Side-chain swaps in a nanobody designed against a DUF4164 family protein

The target is a DUF4164 family protein from Hyphomicrobiales, and the sequence used here may represent one domain of it.

Target sequence: MGQTERRDTLLARRLDLVATVSALTSEAQRLNQKLSGIEMDVLRLELEIGRSGANAQLVRDLHEAEESAAALRHACTTCEERIAAAEGDIDDVDRSLAETGN

The binder is a 123-residue nanobody (VHH) with this starting sequence: QVQLQESGGGLVQAGGSLRVSCAASGRIDYIVTVAWFRQAPGKEREFLAAMNRRGTILYGDSVRGRFTISRDYAKNSVDLQLDGLRPEDTAVYYCAAFVRGPDGSLVDIEIYWGQGTQVTVSS

In silico complex, binder last:
């Protein structure tokens, strides 16, 4: 009763963790694509300000693009941290599963 | 204060290649972007390529596919590889560093220019 039910519980948890890693990996890819686009906007604005001088519109546009980039970088880092945590939990489950094999 | 040193210019036959390099010294921590421009006699200075410290790259329309910007970490330089050179590529090639203010102020971006390196393409 306990050994089979415990193993089934561990396998179910492992499946959930793998699904979590998969979802977070997909989200990280989406965030990185958005970040790449925003980073190009920042680069274009920096070039324009350097060549033509700042004005109120360019300063606002650069500020907004930089805030968006910072938010996306933070979100990417959060995804990476959650992936690492879930992968650590998978390792813990795999150790527990190895123990139940005998 | 940022100082820029271009190198790698010279005379080359049409169809040839050159690599121009830009080394920066001084207050380089505040450089947000290094860019390459060129100016032929009687023409306006033309944007060729730029790279920021995160590796984002932008190319000018006229040179896409022929010129490649890259970072050489051993030389601590930003290089522009010039391939498939034509006589109309003859120009002075300038490196430019785009620099934010001393404490990272966002509103002013200053350009520091190198003195330029001559590229001459003979037919």

The site is almost entirely helical, running from target E39 to R51 and on through V59, L62, E66 and R73. It mixes nonpolar residues such as M40, L43, L47 and I49 with charged ones. Both chains are numbered sequentially, without an antibody numbering scheme.

All structures here are generated by a model, and all effects on binding are predicted by evaluating them, with nothing measured. Each candidate is made from the incumbent, the best design so far, and compared with it. Swaps always refer to the binder.

1. I109N is predicted to be deleterious. In the incumbent, I109 of CDR3 packs against target E46, I49 and G50, whereas the candidate cannot be placed on the target with confidence. Asparagine is similar in size but polar, and probably suits the largely nonpolar surface at I49 and G50 poorly.

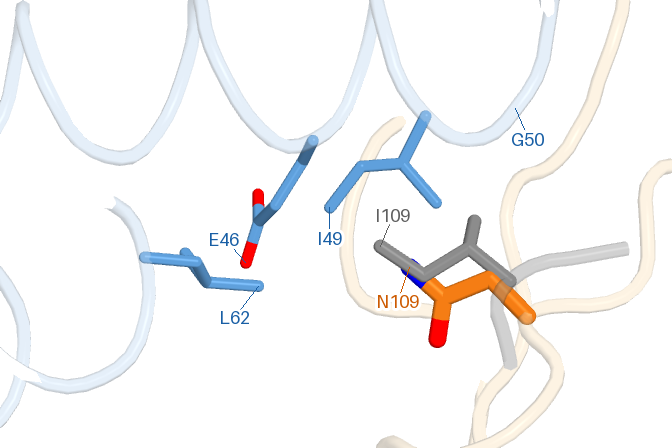
I109N is laid onto the incumbent's pose near target E46, I49, G50 and L62, with the old side chain gray, the new one orange and target residues blue. Dashes in these pictures mark polar contacts in a single prediction; the text goes by what most predictions agree on, which may be fewer bonds.

2. R54Y+T56Y+F98R scores far below the incumbent. In CDR2, binder R54 lies against target R73 and T56 against target E39, M40 and L43, while F98 of CDR3 covers target L47, G50 and R51. No reliable pose survives. An arginine at 98 would bring positive charge toward target R51, but the three effects cannot be separated.

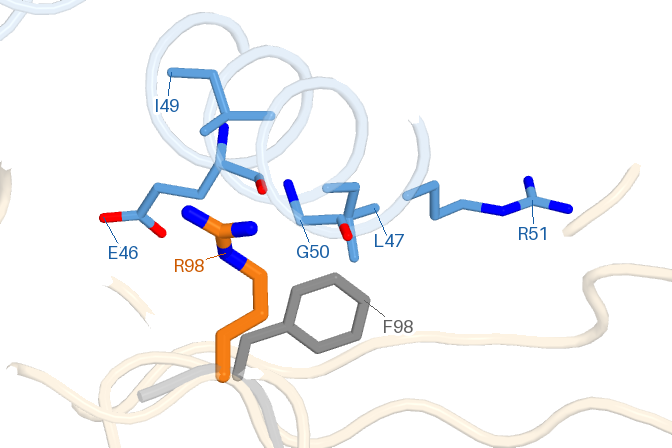
F98R is overlaid on the incumbent's pose beside target L47, G50 and R51.

3. With R54Q+T56V+R100H, the prediction is strongly deleterious and the binding mode becomes uncertain. The incumbent's R100, in CDR3, forms salt bridges with target E46 and E66. Histidine is shorter and mostly uncharged, so it is unlikely to replace them, although the two CDR2 swaps may also contribute.

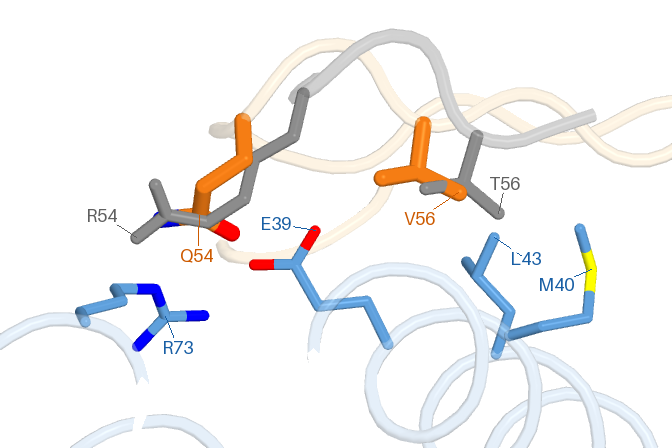
T56V and R54Q appear with target E39, M40, L43 and R73.

4. R54Y alone scores below the incumbent. Binder R54 packs against target R73 despite their like charges, so removing its charge might seem helpful, yet the tyrosine candidate has no dependable pose. Arginine's reach, or its ability to stack with another arginine, may outweigh the repulsion.

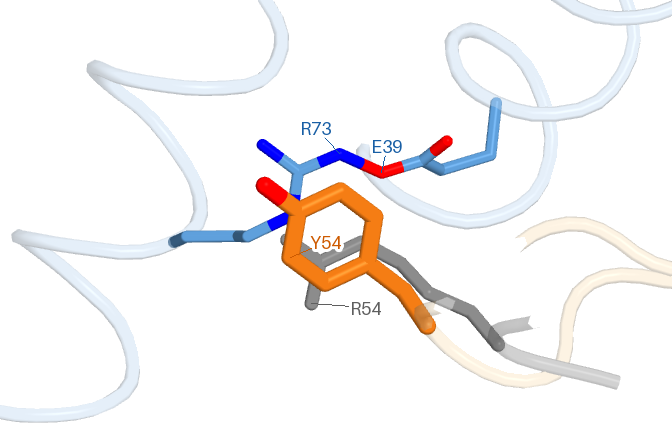
R54Y is shown near target E39 and R73.

5. F98H is predicted to be strongly deleterious. Phenylalanine lays a nonpolar ring over target L47, G50 and R51, and with histidine the model no longer settles on a pose. Glycine leaves the helix surface open to a flat side chain, but a smaller, more polar ring apparently does not suffice.

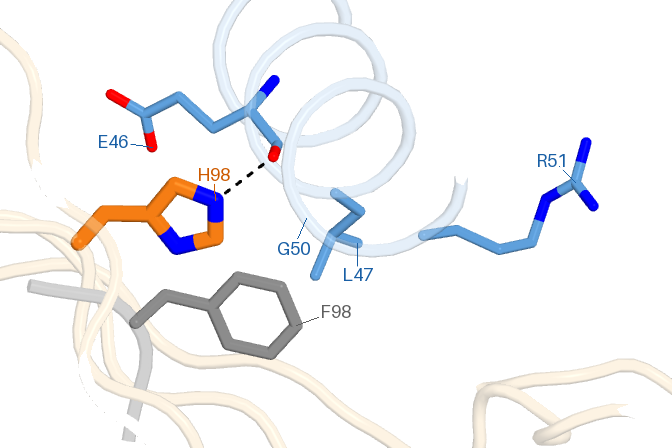
F98H is drawn against target E46, L47, G50 and R51.

6. V32P+R54E+T56K falls below the incumbent in score. Binder V32, in CDR1, originally touches target E46. Glutamate at 54 could in principle pair with target R73, and lysine at 56 with target E39, but no trustworthy pose supports either pairing. Proline may also distort CDR1, so the cause remains open.

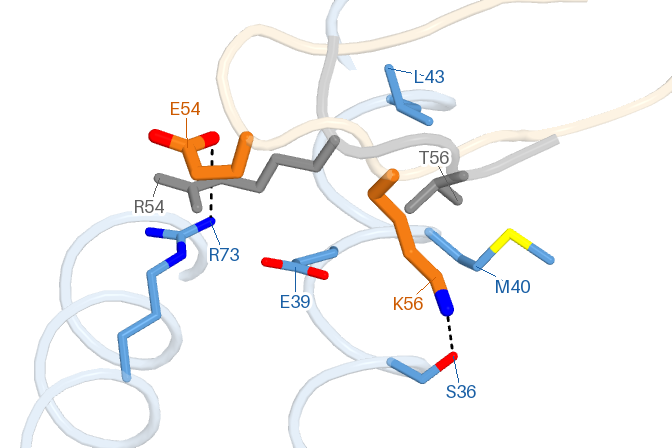
T56K and R54E are shown with target E39, M40, L43 and R73.

7. For I57W+R100N+I109T, the predicted effect is deleterious, and the placement is again unreliable. Binder I57, in CDR2, only grazes target M40 and L43. The other swaps remove the charge that pairs with target E46 and E66 and shrink the side chain over target I49 and G50. Either could plausibly account for the loss, as could the bulky tryptophan.

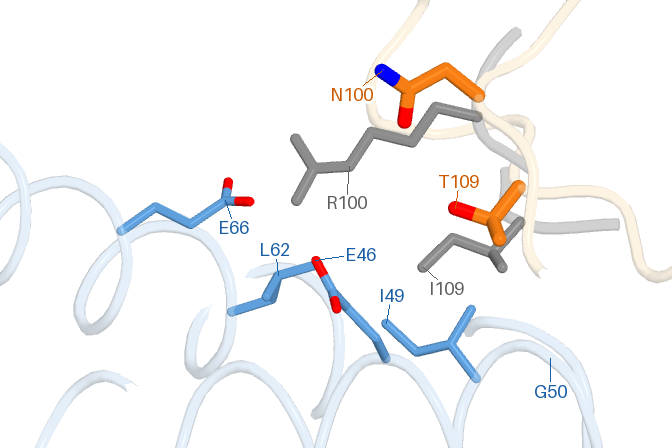
I109T and R100N are superposed on the incumbent's pose near target E46, I49, G50 and E66.

8. V32R+R54L+V107I scores far below the incumbent. Binder V32 rests on target E46, R54 on target R73, and V107 of CDR3 on target V59, but the candidate's contacts cannot be established. A new arginine might compete with binder R100 for E46, and the arginine at 54 is lost again. No swap is isolated.

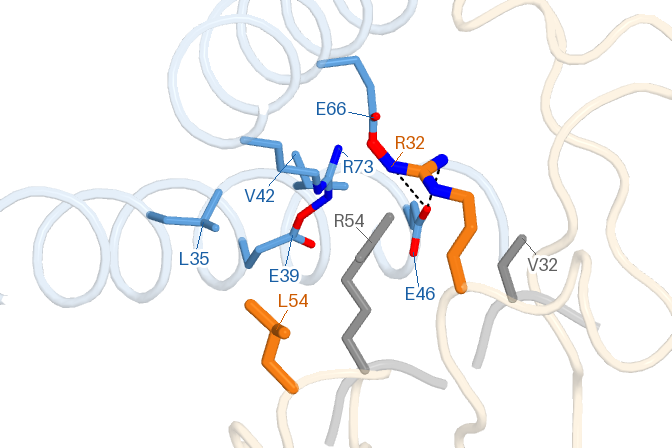
V32R and R54L appear among target E39, V42, E46, E66 and R73.

9. I57N is predicted to be neutral. Asparagine brushes target M40 and L43 as lightly as isoleucine does. So marginal a contact probably buries little surface, which would explain why a polar residue is tolerated here and not at binder position 109. The incumbent keeps I57.

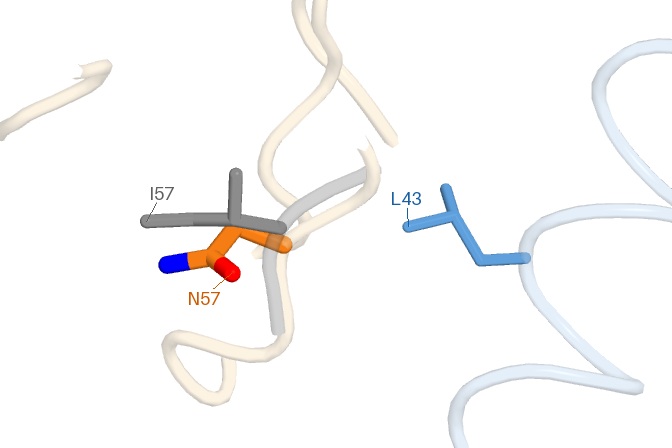
I57N is shown beside target L43.

10. R100Y+V107I+I111V scores below the incumbent and yields no well-defined complex. Tyrosine cannot reproduce the salt bridges from binder R100 to target E46 and E66. The other swaps are conservative, enlarging the side chain on target V59 and shortening CDR3's I111, which lies on target G50 and R51. The lost charge is a likely cause, though not a demonstrated one.

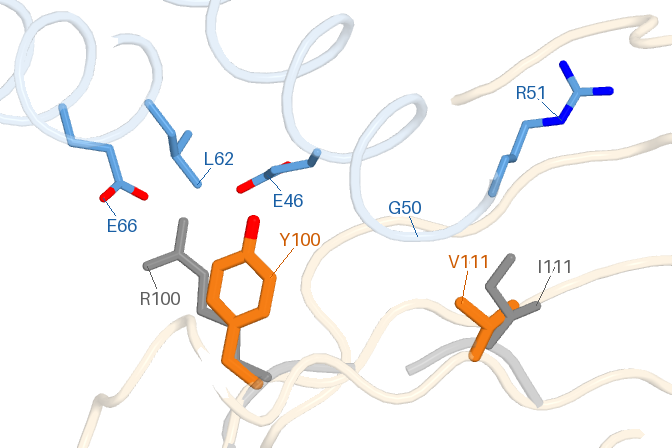
R100Y and I111V are laid onto the incumbent's pose with target E46, G50, R51 and E66.

11. A strongly deleterious effect is predicted for T56W+R100N+I109Q. The swaps put a large ring where threonine fits against target E39, M40 and L43, remove the charge facing target E46 and E66, and bring an amide to target I49 and G50. The pose is unresolved, and crowding, lost charge and added polarity may all play a part.

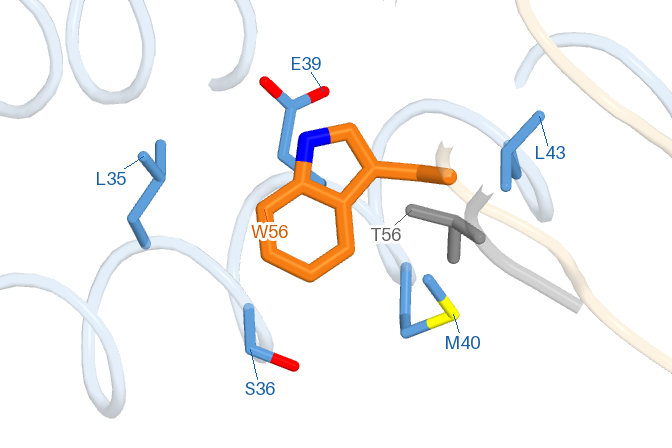
T56W is drawn near target S36, E39, M40 and L43.

12. F98W scores below the incumbent, though by less than F98H does. Tryptophan offers a broad aromatic face for target L47, G50 and R51, yet gives no convincing pose. Since both a smaller and a larger ring fare worse, the position appears to select for phenylalanine's shape as well as its nonpolar character.

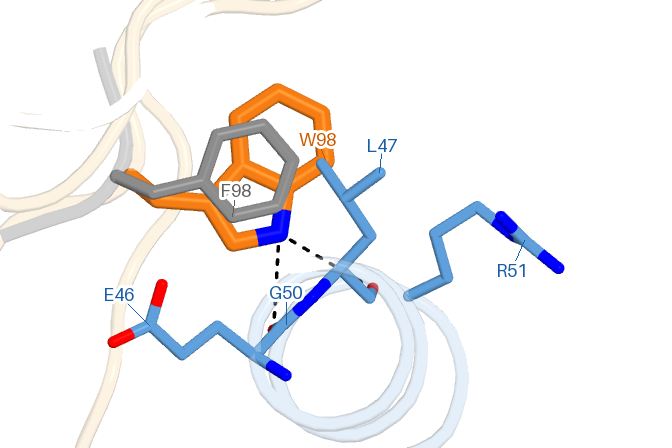
F98W appears with target E46, L47, G50 and R51.

13. G101Y is predicted to be beneficial. Neither glycine nor tyrosine at this CDR3 position makes a persistent contact with the target, so the contacts do not explain the gain. Replacing a flexible glycine might steady the loop next to binder R100, but this is conjecture. The candidate becomes the incumbent, and Y101 is carried forward.

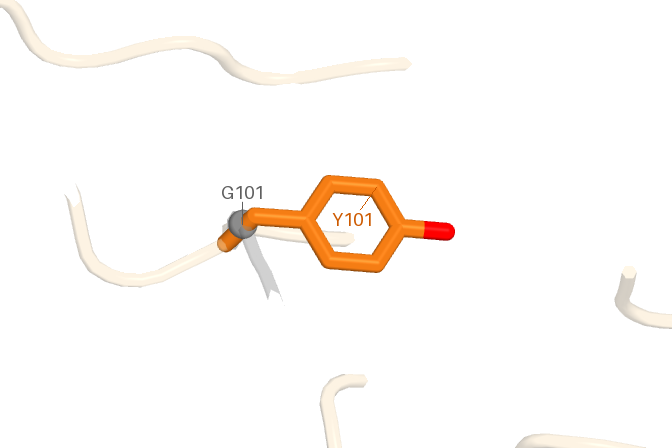
G101Y is shown with no target residue close enough to be drawn.

14. R54S scores far below the new incumbent. Serine is probably too short to reach target R73 as arginine does, and the model cannot place the candidate reliably. Together with the loss from R54Y, this suggests that the packing of binder R54 is worth more than relief from the like charge.

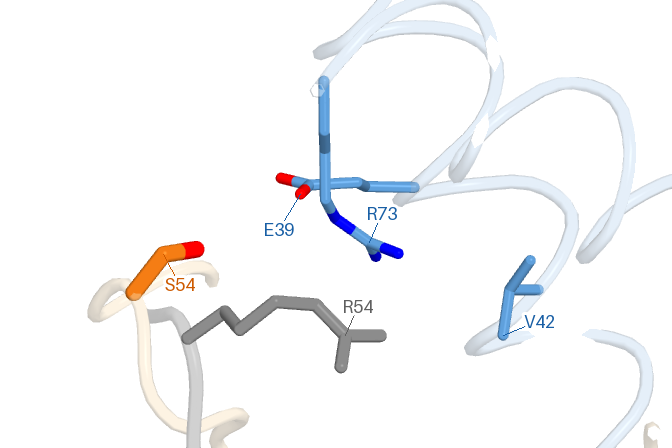
R54S is drawn near target E39, V42 and R73.

15. The prediction for I111V is neutral. Isoleucine touches target G50 and R51, while the shorter valine retains only G50. The contact with R51 therefore seems dispensable here, perhaps because binder F37 and F98 also pack against it. This makes I111V an unlikely cause of the loss in candidate 10. The swap is not adopted.

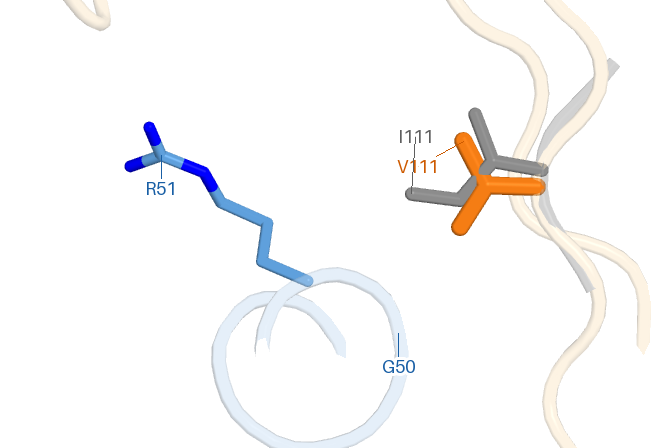
I111V is shown against target G50 and R51.

16. T33I scores above the incumbent. Threonine at this CDR1 position packs only against target L43, whereas isoleucine reaches L43, E46 and L47. Binder L58 also exchanges its contact with target L43 for one with M40. The starting design has a hydrogen bond from T33 to target E46, which isoleucine's side chain cannot make, but wider nonpolar coverage of the leucines appears to matter more. I33 joins Y101 in the incumbent.

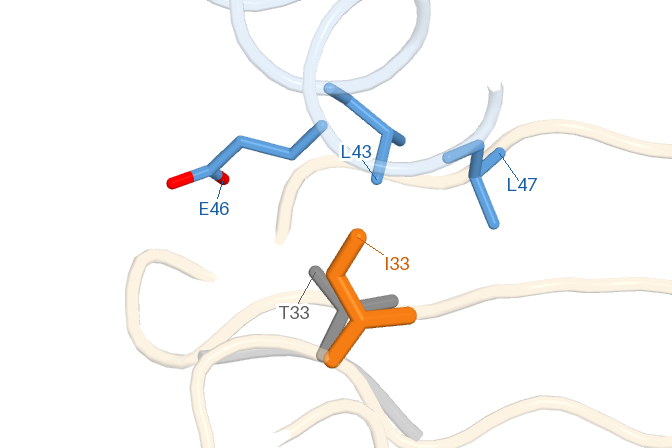
T33I appears with target L43, E46 and L47.

17. L58Q+R100Q+V107L is predicted to be strongly deleterious. In the current incumbent, L58 of CDR2 packs against target M40 and R44, R100 pairs with target E46 and E66, and V107 sits among target I49, V59 and L62. The candidate has no credible pose. Every candidate lacking R100 has scored lower, which points to its salt bridges, although other swaps always accompany its removal.

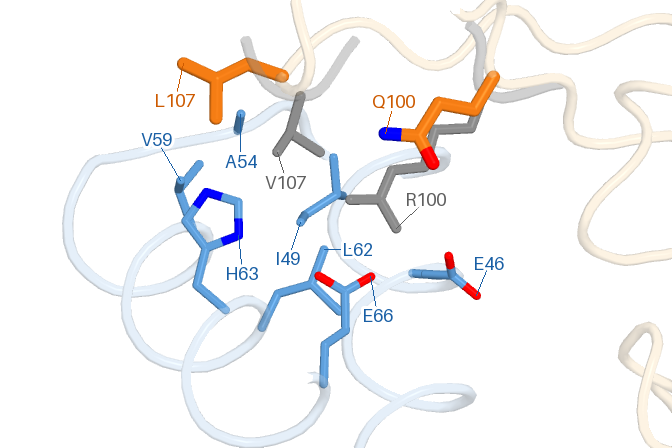
V107L and R100Q are overlaid on the incumbent's pose near target E46, I49, V59, L62 and E66.

18. V34I+T56V+P102D scores above the incumbent. Binder positions 34 in CDR1 and 102 in CDR3 have no lasting target contact before or after, while V56 keeps threonine's contacts with target E39, M40 and L43. Valine has nearly the same shape, with a methyl in place of the hydroxyl, and may better suit M40 and L43. No single swap can be credited, especially as T56V also occurs in the low-scoring candidate 3. All three are carried forward.

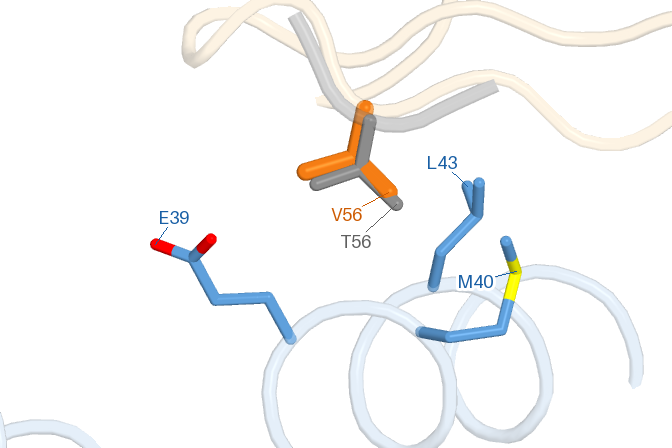
T56V is drawn with target E39, M40 and L43.

19. F98P is predicted to be strongly deleterious. It removes the aromatic ring from target L47, G50 and R51, and the pose becomes indeterminate. Proline also restricts the backbone and may reshape the base of CDR3. As with the other replacements at 98, a poorer fit to this patch is a plausible explanation, and the incumbent stands.

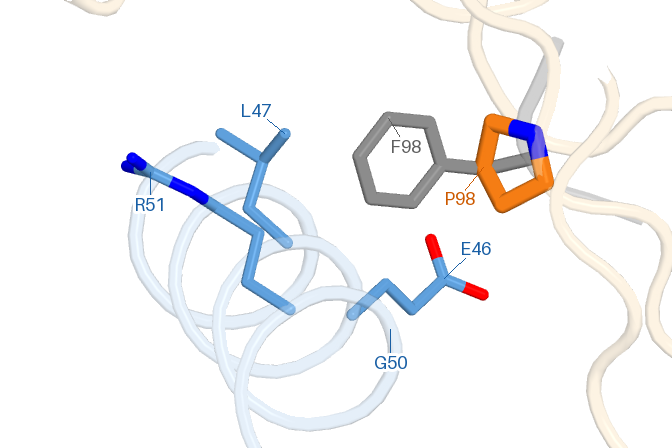
F98P is laid onto the incumbent's pose beside target L47, G50 and R51.

The best design overall is candidate 18, which carries T33I+V34I+T56V+G101Y+P102D. It scores far above the starting design, and its interface is predicted with confidence.

Final sequence: QVQLQESGGGLVQAGGSLRVSCAASGRIDYIVIIAWFRQAPGKEREFLAAMNRRGVILYGDSVRGRFTISRDYAKNSVDLQLDGLRPEDTAVYYCAAFVRYDDGSLVDIEIYWGQGTQVTVSS

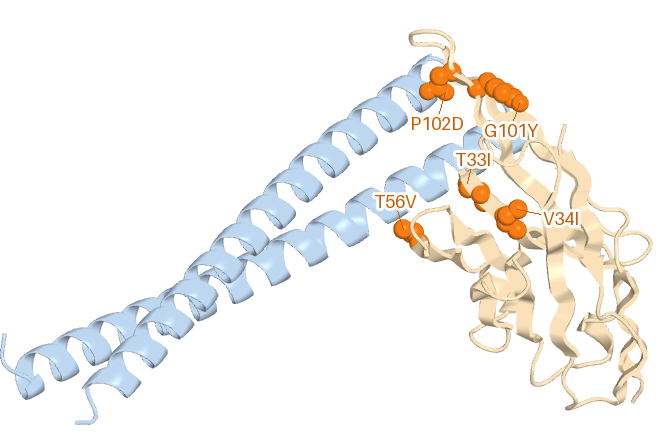
The whole final complex is shown with the target pale blue, the binder pale orange and the side chains that differ from the start as orange spheres.

For this target, the predictions favor nonpolar side chains fitted closely along the helix, supported by arginines. Binder position 98 prefers phenylalanine over target L47, G50 and R51, position 33 prefers isoleucine to threonine on target L43, E46 and L47, and position 109 prefers isoleucine to asparagine on target I49 and G50. Arginine is favored at binder position 54, despite the like charge of target R73. It also appears important at 100, facing target E46 and E66, although that evidence comes only from combined swaps.

With less certainty, the predictions favor a compact, branched residue at binder position 56 and the retention of V32, L58 and V107. The framework residues F37 and F47 and CDR2's A50 also contact the target but are untested. Binder position 57 tolerates asparagine and 111 tolerates valine, while tyrosine at 101 helps without a steady contact. The swaps to avoid, on these predictions, are those that alter the ring at 98, make 109 polar, or give up either of the arginines at 54 and 100.